Interviewer: The site on this target, a DUF503 domain-containing protein from Bacillota, mixes oily helical side chains with charged neighbors and polar loops. How does a nanobody cover the oily part while satisfying the polar groups? Here are the sequences, numbered sequentially along each chain rather than by an antibody scheme.

Target: MIVGTLTVKLSLGDLFSLKEKRQIVKSVIDKVKNKFNVSIAEVDQQDVKRWAVIGIACVSNNTQFVDRQLDLILDFLESDGRFTVEEVHKEIL

Starting nanobody: QVQLQESGGGLVQAGGSLRLSCAASGSDISNYIAGWYRQAPGKQREFVAISWLGSTYYAGSVKGRFTISRDNAKNTVYLQMNSLEPEDTAVYYCNVINEDDSYWGQGTQVTVSA

Predicted structure:
């Protein structure tokens, strides 16, 4: 069993209310779930409008698949345009 | 089982372009992560580019110069290589991956002369 994780810190700047930030975070979580077979949630900074911390987990028996899927998810997040990806931590357990 | 055959390698001058092709047989690869890797003499094989479900990801050293694409009707993956540099000289390998399996081609030589 191979487990991979991706933790990202997103910056929304000063452009959005807390309600709007939460809508954006829910939207991006739903988009990732619809495209990729992973577990994903906001894991920190829930009450902060400027930032969001998203955690992602993938399980497979193929290390290359886990590694490459997480790379593609990171690119997917970086291309969204509503936020900037500022911190990234990828780990294969 | 998937078999992969690369083609399109060769000798090119610096600044030139090549297009690599990887034809797959045995199974439809539309749902696989498809990619290109390369190995220069005396070095470990390194990642170049991958494509899956309409998304792509590139190594920093090739981003902006190389483009991965695929034609699912032809069961084929491509790598367009532009602005080639001597440091791009390597054997280029096609690879496809799903949750269970990884398949590799035999490689095609790309040589970039100064």
């Amino acid at each position: 069993m191979i487990v991979g994780t991706l933790t990202v810190k997103l910056s929304l700047g000063d452009l959005f209310s807390l309600k709007e930030k939460r809508q954006i975070v829910k939207s991006v979580i739903d988009k990732v779930k619809n495209k990729f077979n992973v577990s994903i949630a906001e894991v920190d900074q829930q009450d902060v409008k400027r930032w969001a911390v998203i955690g992602i987990a993938c399980v497979s028996n193929n290390t290359q698949f886990v590694d490459r899927q997480l790379d593609l998810i990171l690119d997917f997040l970086e291309s969204d345009g509503r936020f900037t990806v500022e911190e990234v931590h990828k780990e294969i357990l | 089982q998937v078999q992969l055959q690369e083609s399109g390698g060769g000798l090119v001058q610096a600044g030139g372009s090549l297009r690599l092709s990887c034809a797959a047989s045995g199974s439809d690869i539309s749902n696989y992560i498809a990619g290109w890797y390369r190995q220069a003499p005396g070095k470990q094989r390194e990642f170049v580019a991958i494509s899956w479900l309409g998304s792509t990801y590139y190594a920093g050293s090739v981003k902006g110069r190389f483009t991965i694409s695929r034609d699912n009707a032809k069961n084929t993956v491509y790598l367009q290589m532009n602005s080639l540099e001597p440091e791009d000289t390597a054997v280029y390998y096609c690879n496809v991956i799903n949750e269970d399996d990884s398949y590799w081609g035999q490689g095609t030589q790309v040589t970039v002369s100064a």

Designer: It has to match each patch separately. The target offers hydrophobic Phe36, Phe65, Leu72 and Phe76, charged Lys35, Arg68, Asp71 and Asp75, and a polar stretch from Ser60 to Gln64. All structures and binding changes here come from computer predictions, with nothing measured. Each mutant is compared with the parent, the best design so far.

Interviewer: Begin with L53S and S55D in the binder's CDR2. The Leu53 backbone and Ser55 both hydrogen-bond to target Lys35.

Designer: This mutant is predicted to bind far worse, and the start remains the parent. The model cannot place it reliably, so although an aspartate near a lysine sounds attractive, no contacts explain the result.

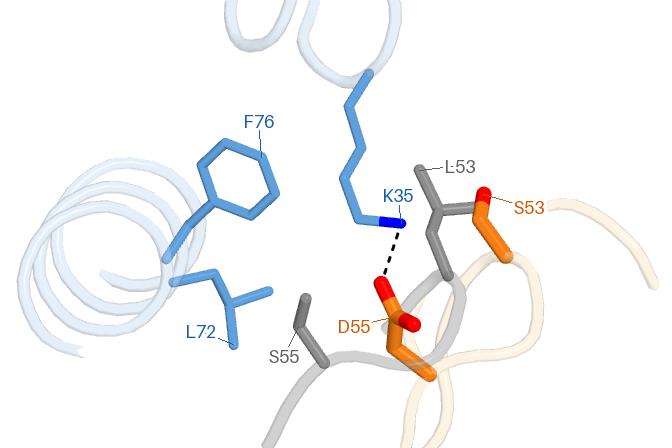
L53S and S55D near target Lys35, Leu72 and Phe76, with old side chains gray, new ones orange and target residues blue. Throughout, dashed lines are the polar contacts of just the one model drawn; only those that persist from model to model count as bonds in the text.

Interviewer: What about I33F with W52F? Ile33, in CDR1, lies against target Phe65, Arg68 and Leu72, and Trp52 covers target Phe36, Phe65, Gln69 and Leu72.

Designer: Predicted binding is about the same, so the parent stays. Phe33 adds target Gln69, while Phe52 gives up Phe65 and Gln69 and reaches Lys35. Hydrogen bonds shift elsewhere too, and the gains and losses may cancel.

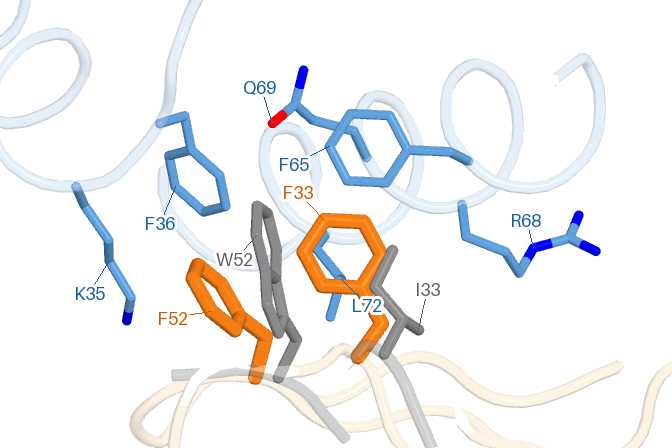
I33F and W52F beside target Phe36, Phe65, Gln69 and Leu72.

Interviewer: Now Y57F, I97T and N98D. Tyr57 rests on target Asp71. In CDR3, Ile97 meets target Gln64 and Phe65, and the Asn98 backbone bonds to target Asn62.

Designer: The predicted effect is strongly negative, with no trustworthy binding arrangement. Putting a polar threonine against the target's Phe65 could be costly, but the edits cannot be separated.

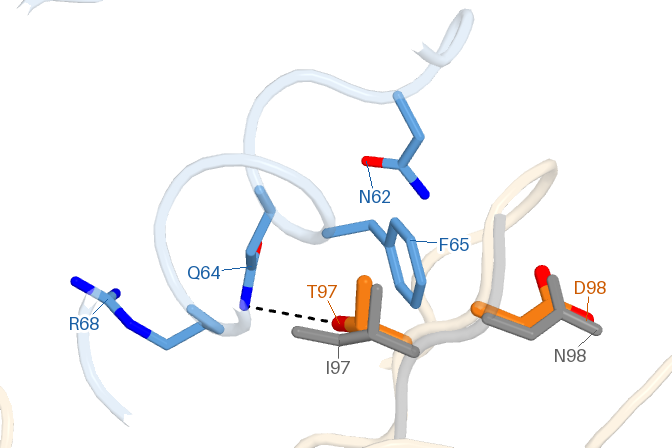
I97T and N98D with target Asn62, Gln64, Phe65 and Arg68.

Interviewer: And S55V, Y57S and N98T? Those residues contact target Lys35, Asp71 and Asn62, respectively.

Designer: This mutant is predicted to bind better and becomes the parent. Val55 trades a hydrogen bond for nonpolar contact with target Lys35, Leu72 and Phe76. Ser57 hydrogen-bonds to target Asp75, Thr98 keeps the backbone bond, and the binder's framework Phe47 gains contact with Arg68. Plausibly valine suits the oily patch and a small hydroxyl suits the acid, though the credit belongs to the set.

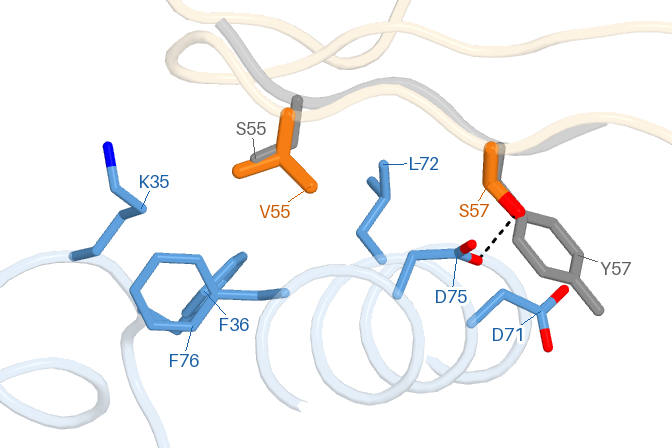
S55V and Y57S near target Lys35, Leu72, Asp75 and Phe76.

Interviewer: Next are W52L and L53N. Trp52 still spans target Phe36, Phe65, Gln69 and Leu72, and Leu53 leans on target Lys35 while bonding to it through the backbone.

Designer: The pair is expected to enhance affinity and is carried forward. Leu52 touches target Phe36 and Leu72, and Asn53 adds a hydrogen bond to the backbone of Lys35. The binder's Ile33 now reaches Gln69 and Val55 reaches Phe36, so removing the bulky ring may let its neighbors settle closer.

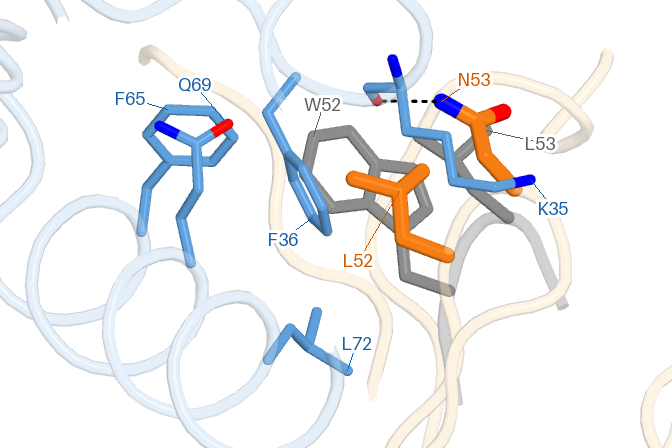
W52L and L53N beside target Lys35, Phe36 and Leu72.

Interviewer: How do I33V and D100A fare? Ile33 contacts target Phe65, Arg68, Gln69 and Leu72, whereas Asp100 only grazes target Asn61 and Asn62.

Designer: The mutant is predicted to bind worse. Val33 loses Arg68 and Gln69, and Ala100 remains peripheral. The shorter side chain at 33 is the likelier cause, since it covers less of the helix.

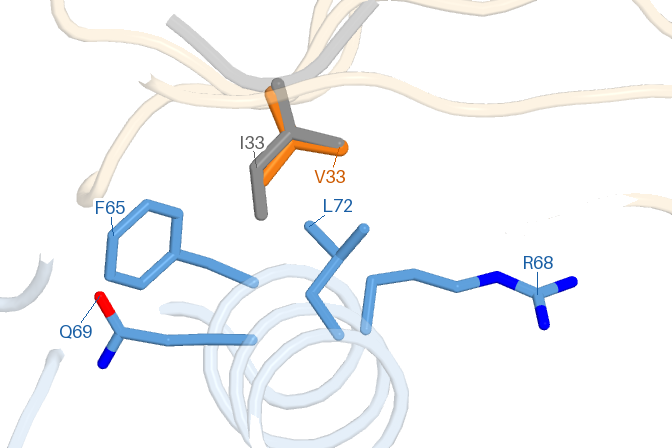
I33V with target Phe65, Arg68, Gln69 and Leu72.

Interviewer: Take N95H and E99A. Asn95 hydrogen-bonds to target Gln64. Glu99 lies against target Phe65 and makes a backbone-to-backbone bond with Asn62.

Designer: Here the predicted effect is negative. His95 hardly reaches Gln64, and the binder's Tyr37 also loses its bond to that residue. Ala99 keeps Phe65, with its backbone bonding to target Ser60. Disrupted hydrogen bonding around Gln64 may be responsible.

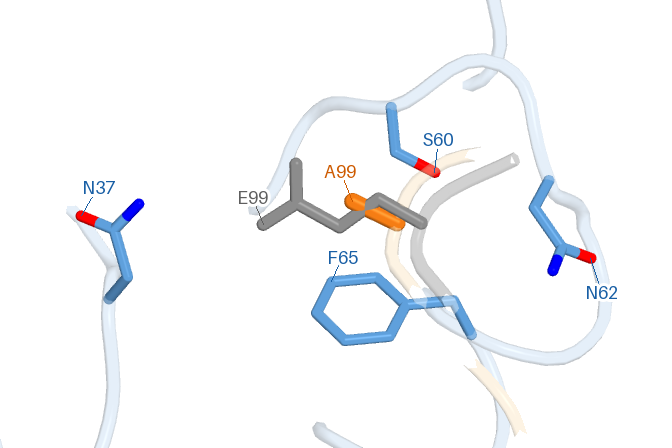
E99A near target Asn37, Ser60, Asn62 and Phe65.

Interviewer: What of S57F, T98S and D101H? Ser57 bonds to target Asp75, and the backbones of Thr98 and Asp101 bond to target Asn62.

Designer: They are expected to reduce affinity. Both backbone bonds survive, but Phe57 sits against target Asp71 and Asp75 with no hydrogen bond to offer. Covering acids with a hydrocarbon ring is probably unfavorable.

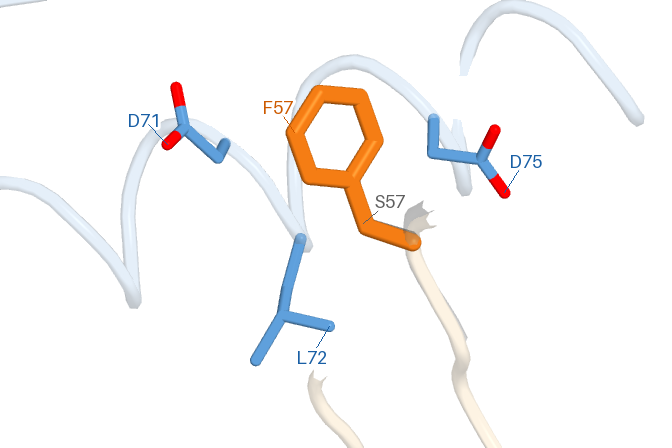
S57F beside target Asp71, Leu72 and Asp75.

Interviewer: Suppose we use N53R and D100R. Asn53 bonds with target Lys35, and Asp100 skims target Asn61 and Asn62.

Designer: The predicted effect is neutral, and the parent is kept. Arg53 preserves the bonds to Lys35, and Arg100 stays at the fringe. Even a charge reversal is tolerated there, presumably because it makes so little contact.

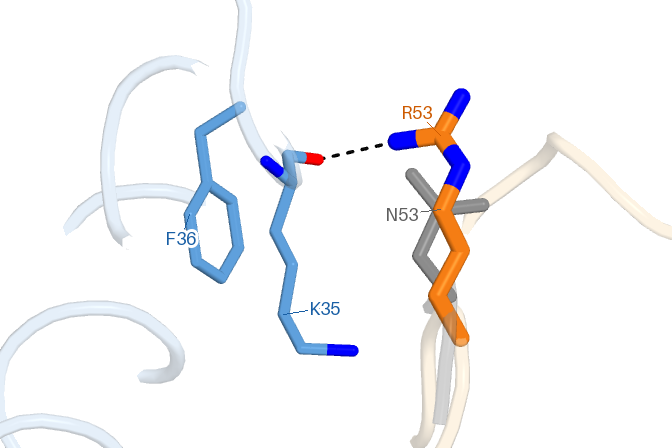
N53R next to target Lys35 and Phe36.

Interviewer: Consider I50E, I97H and S102L. Ile50 touches target Arg68 and Leu72, Ile97 touches Gln64, Phe65 and Arg68, and Ser102 hydrogen-bonds to Asn62 and Gln64.

Designer: That mutant is predicted to bind far worse, and its position on the target is uncertain. I suspect mismatched chemistry, with polar groups replacing hydrophobic ones and leucine replacing a hydrogen-bonding serine.

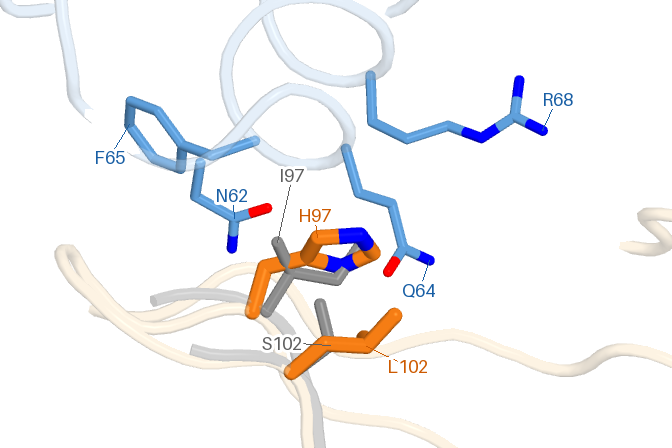
I97H and S102L laid onto the parent's pose, with target Asn62, Gln64, Phe65 and Arg68.

Interviewer: And I97L alone, at that same spot against target Gln64, Phe65 and Arg68?

Designer: The predicted effect is positive, making this the new parent. Leu97 keeps the same partners, while the binder's Glu99 gains contact with target Ser60 and Tyr37 loses its bond to Gln64. Leucine is as large and oily as isoleucine but branches farther from the backbone, so a better fit of shape is the likely reason.

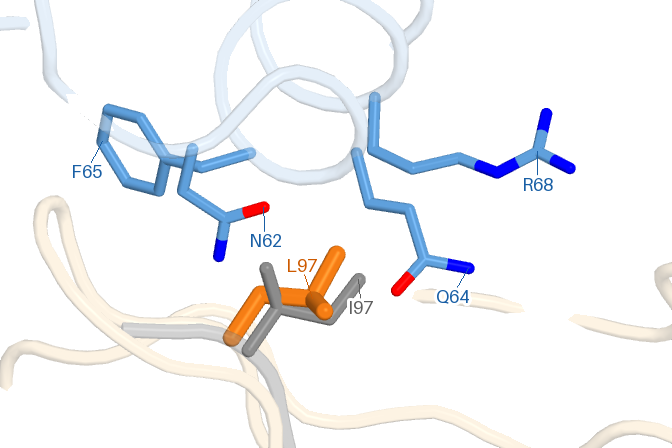
I97L among target Asn62, Gln64, Phe65 and Arg68.

Interviewer: Then I50T with V55I? Ile50 bridges target Arg68 and Leu72, and Val55 nestles among target Lys35, Phe36, Leu72 and Phe76.

Designer: This pair is expected to reduce affinity. Ile55 retains valine's partners, but Thr50 loses Leu72, and the binder's Tyr37 loses its bond to Arg68. New hydrogen bonds elsewhere apparently fail to make up for those losses.

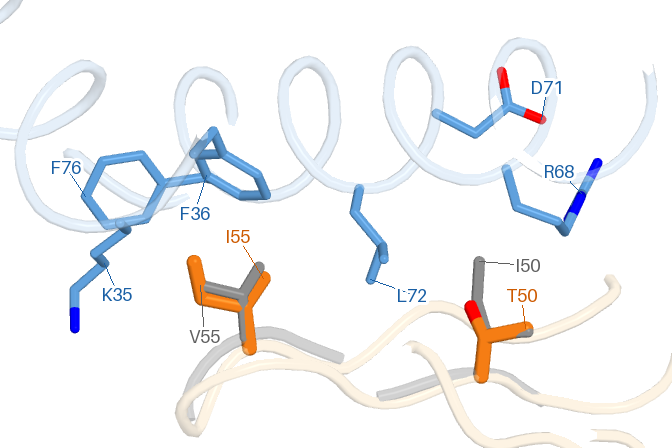
I50T and V55I near target Phe36, Arg68, Leu72 and Phe76.

Interviewer: What happens with I33E, N53K and D100T? Ile33 lies along the target helix from Phe65 to Leu72, Asn53 bonds with target Lys35, and Asp100 brushes Asn61 and Asn62.

Designer: The predicted effect is strongly negative. Glu33 loses contact with Arg68 rather than pairing with it, leaving a charge against target Phe65 and Leu72. Lys53 drops the bond to the backbone of Lys35, and Thr100 stays marginal. Since arginines are tolerated at 53 and 100, Glu33 is my main suspect.

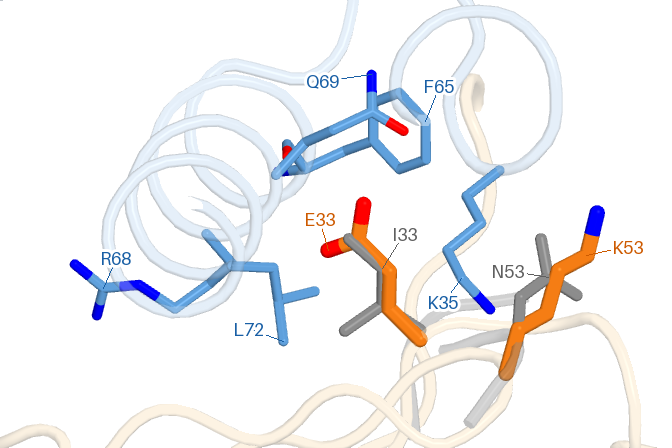
I33E and N53K with target Lys35, Phe65, Arg68 and Leu72.

Interviewer: Now I33L, L52V and S57N. Ile33 has those same helix contacts, Leu52 rests on target Phe36, and Ser57 bonds to target Asp75.

Designer: The mutant is predicted to bind much worse. Yet all three positions keep their partners, and Asn57 adds target Asp71 and Leu72. The binder's Tyr37 loses its bond to Arg68 and Glu99 its bond to Ser60, hinting at a shifted fit, but the contacts don't explain so large a drop.

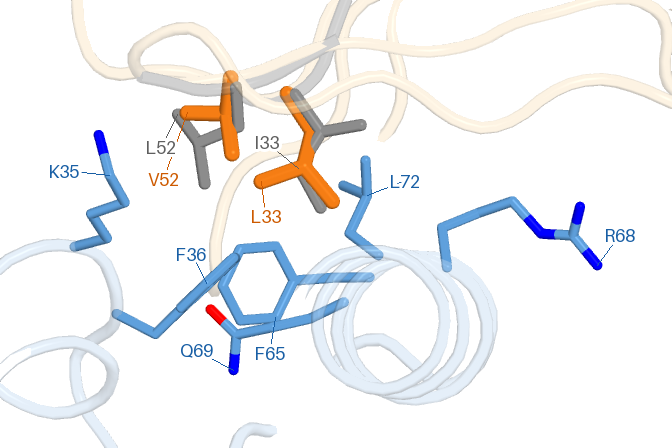
I33L and L52V beside target Phe36, Phe65, Arg68 and Leu72.

Interviewer: How about S102D by itself? Ser102 hydrogen-bonds to target Asn62 and Gln64.

Designer: Predicted affinity is essentially unchanged, and the parent stays. Asp102 holds Asn62 but lets go of Gln64, suggesting that this bond is dispensable.

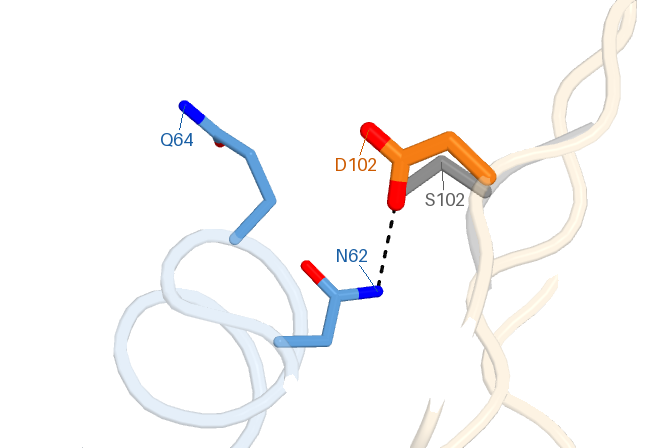
S102D with target Asn62 and Gln64.

Interviewer: Take S57K and L97S. Ser57 bonds to target Asp75, and Leu97 covers target Gln64, Phe65 and Arg68.

Designer: They are expected to reduce affinity sharply. Lys57 forms a salt bridge with Asp75, but Ser97 scarcely reaches Phe65 or Arg68, and the binder's Thr98 and Glu99 lose their backbone bonds to Asn62. Leu97 probably anchors CDR3, and the salt bridge does not rescue this mutant.

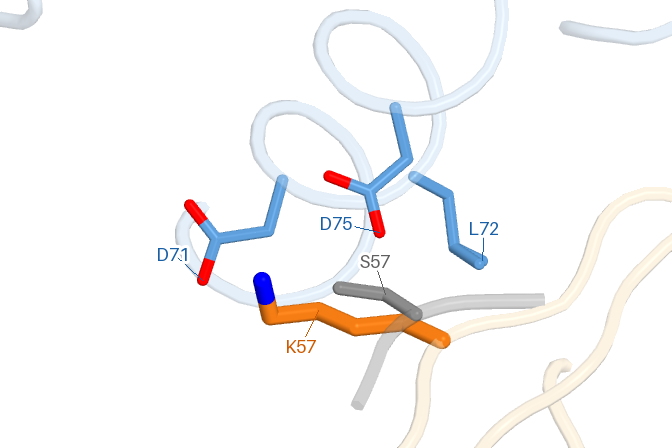
S57K near target Asp71, Leu72 and Asp75.

Interviewer: And T56I with Y58Q? Thr56 lightly touches target Leu72 and Asp75, and Tyr58 just reaches Asp75.

Designer: The mutant is predicted to bind about as well as the parent, which is retained. Both new side chains remain at the rim, where their chemistry seems to matter little.

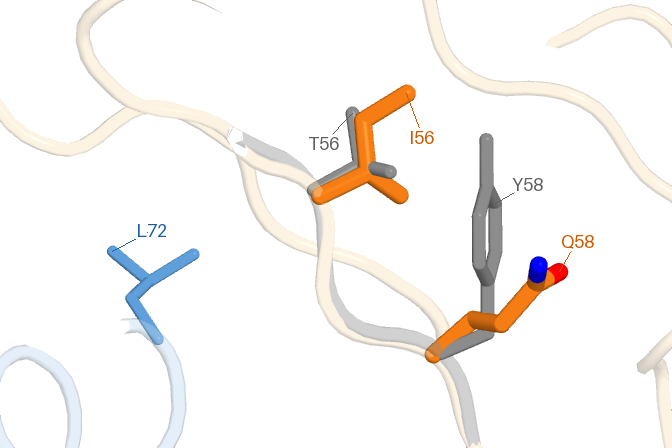
T56I and Y58Q with target Leu72.

Interviewer: What does I50Y do alone? Ile50 contacts target Arg68 and Leu72.

Designer: Its predicted effect is negative. Tyr50 keeps Arg68 but loses Leu72, as the smaller threonine does. That suggests the position needs the right aliphatic shape to reach Leu72, and bulk is no substitute.

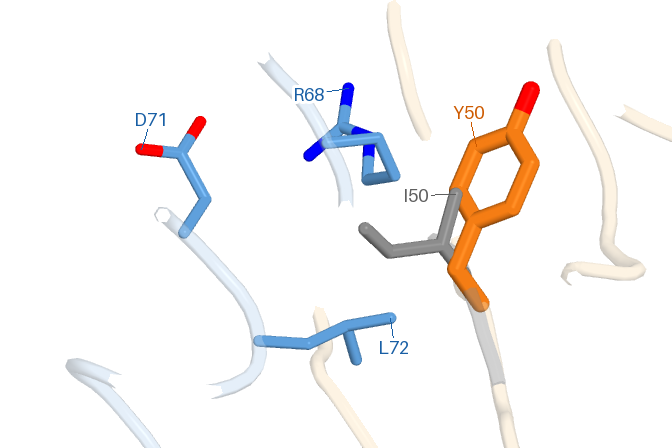
I50Y beside target Arg68, Asp71 and Leu72.

Interviewer: Consider N53R, S57E and L97F. Asn53 bonds with target Lys35, Ser57 with Asp75, and Leu97 lies against Gln64, Phe65 and Arg68.

Designer: This mutant is predicted to bind far worse. Arg53 keeps its bonds and Phe97 keeps its partners, but Glu57 brings negative charge close to target Asp71 and Asp75. Repulsion is a likely cause, though the larger ring at 97 may contribute.

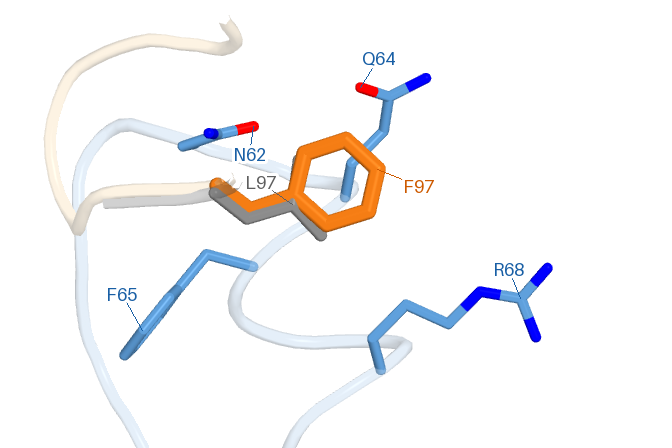
L97F with target Asn62, Gln64, Phe65 and Arg68.

Interviewer: Which design comes out best overall?

Designer: The parent carrying W52L, L53N, S55V, Y57S, I97L and N98T. It is predicted to bind far better than the start, with a confidently modelled interface.

Final nanobody: QVQLQESGGGLVQAGGSLRLSCAASGSDISNYIAGWYRQAPGKQREFVAISLNGVTSYAGSVKGRFTISRDNAKNTVYLQMNSLEPEDTAVYYCNVLTEDDSYWGQGTQVTVSA

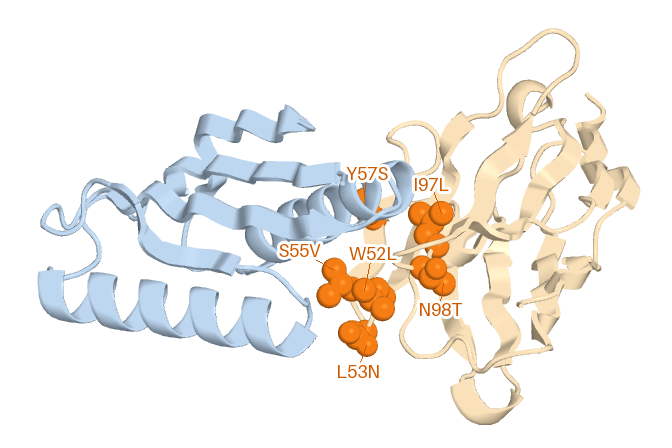
The final complex, with the target pale blue, the binder pale orange and side chains that differ from the start as orange spheres.

Interviewer: So what does this target want from a binder?

Designer: The predictions favor medium-sized aliphatic side chains over its oily surface: the binder's Ile33 and Ile50 against target Leu72 and Arg68, Leu52 and Val55 around Phe36, and Leu97 against Phe65. Shape appears to matter, and the evidence is cleanest at 50 and 97, where single edits isolate it.

At the edges they favor hydrogen bonds: the binder's Asn53 with target Lys35, a small Ser57 with Asp75, framework Tyr37 with Arg68, and the CDR3 backbone with Ser60 through Asn62. Binder positions 56, 58 and 100 tolerate the changes seen, as do arginine at 53 and aspartate at 102. The predictions argue against shrinking or charging the hydrophobic side chains at 33, 50 and 97, placing tyrosine at 50, or facing the target's Asp71 and Asp75 with an acid or an oily ring.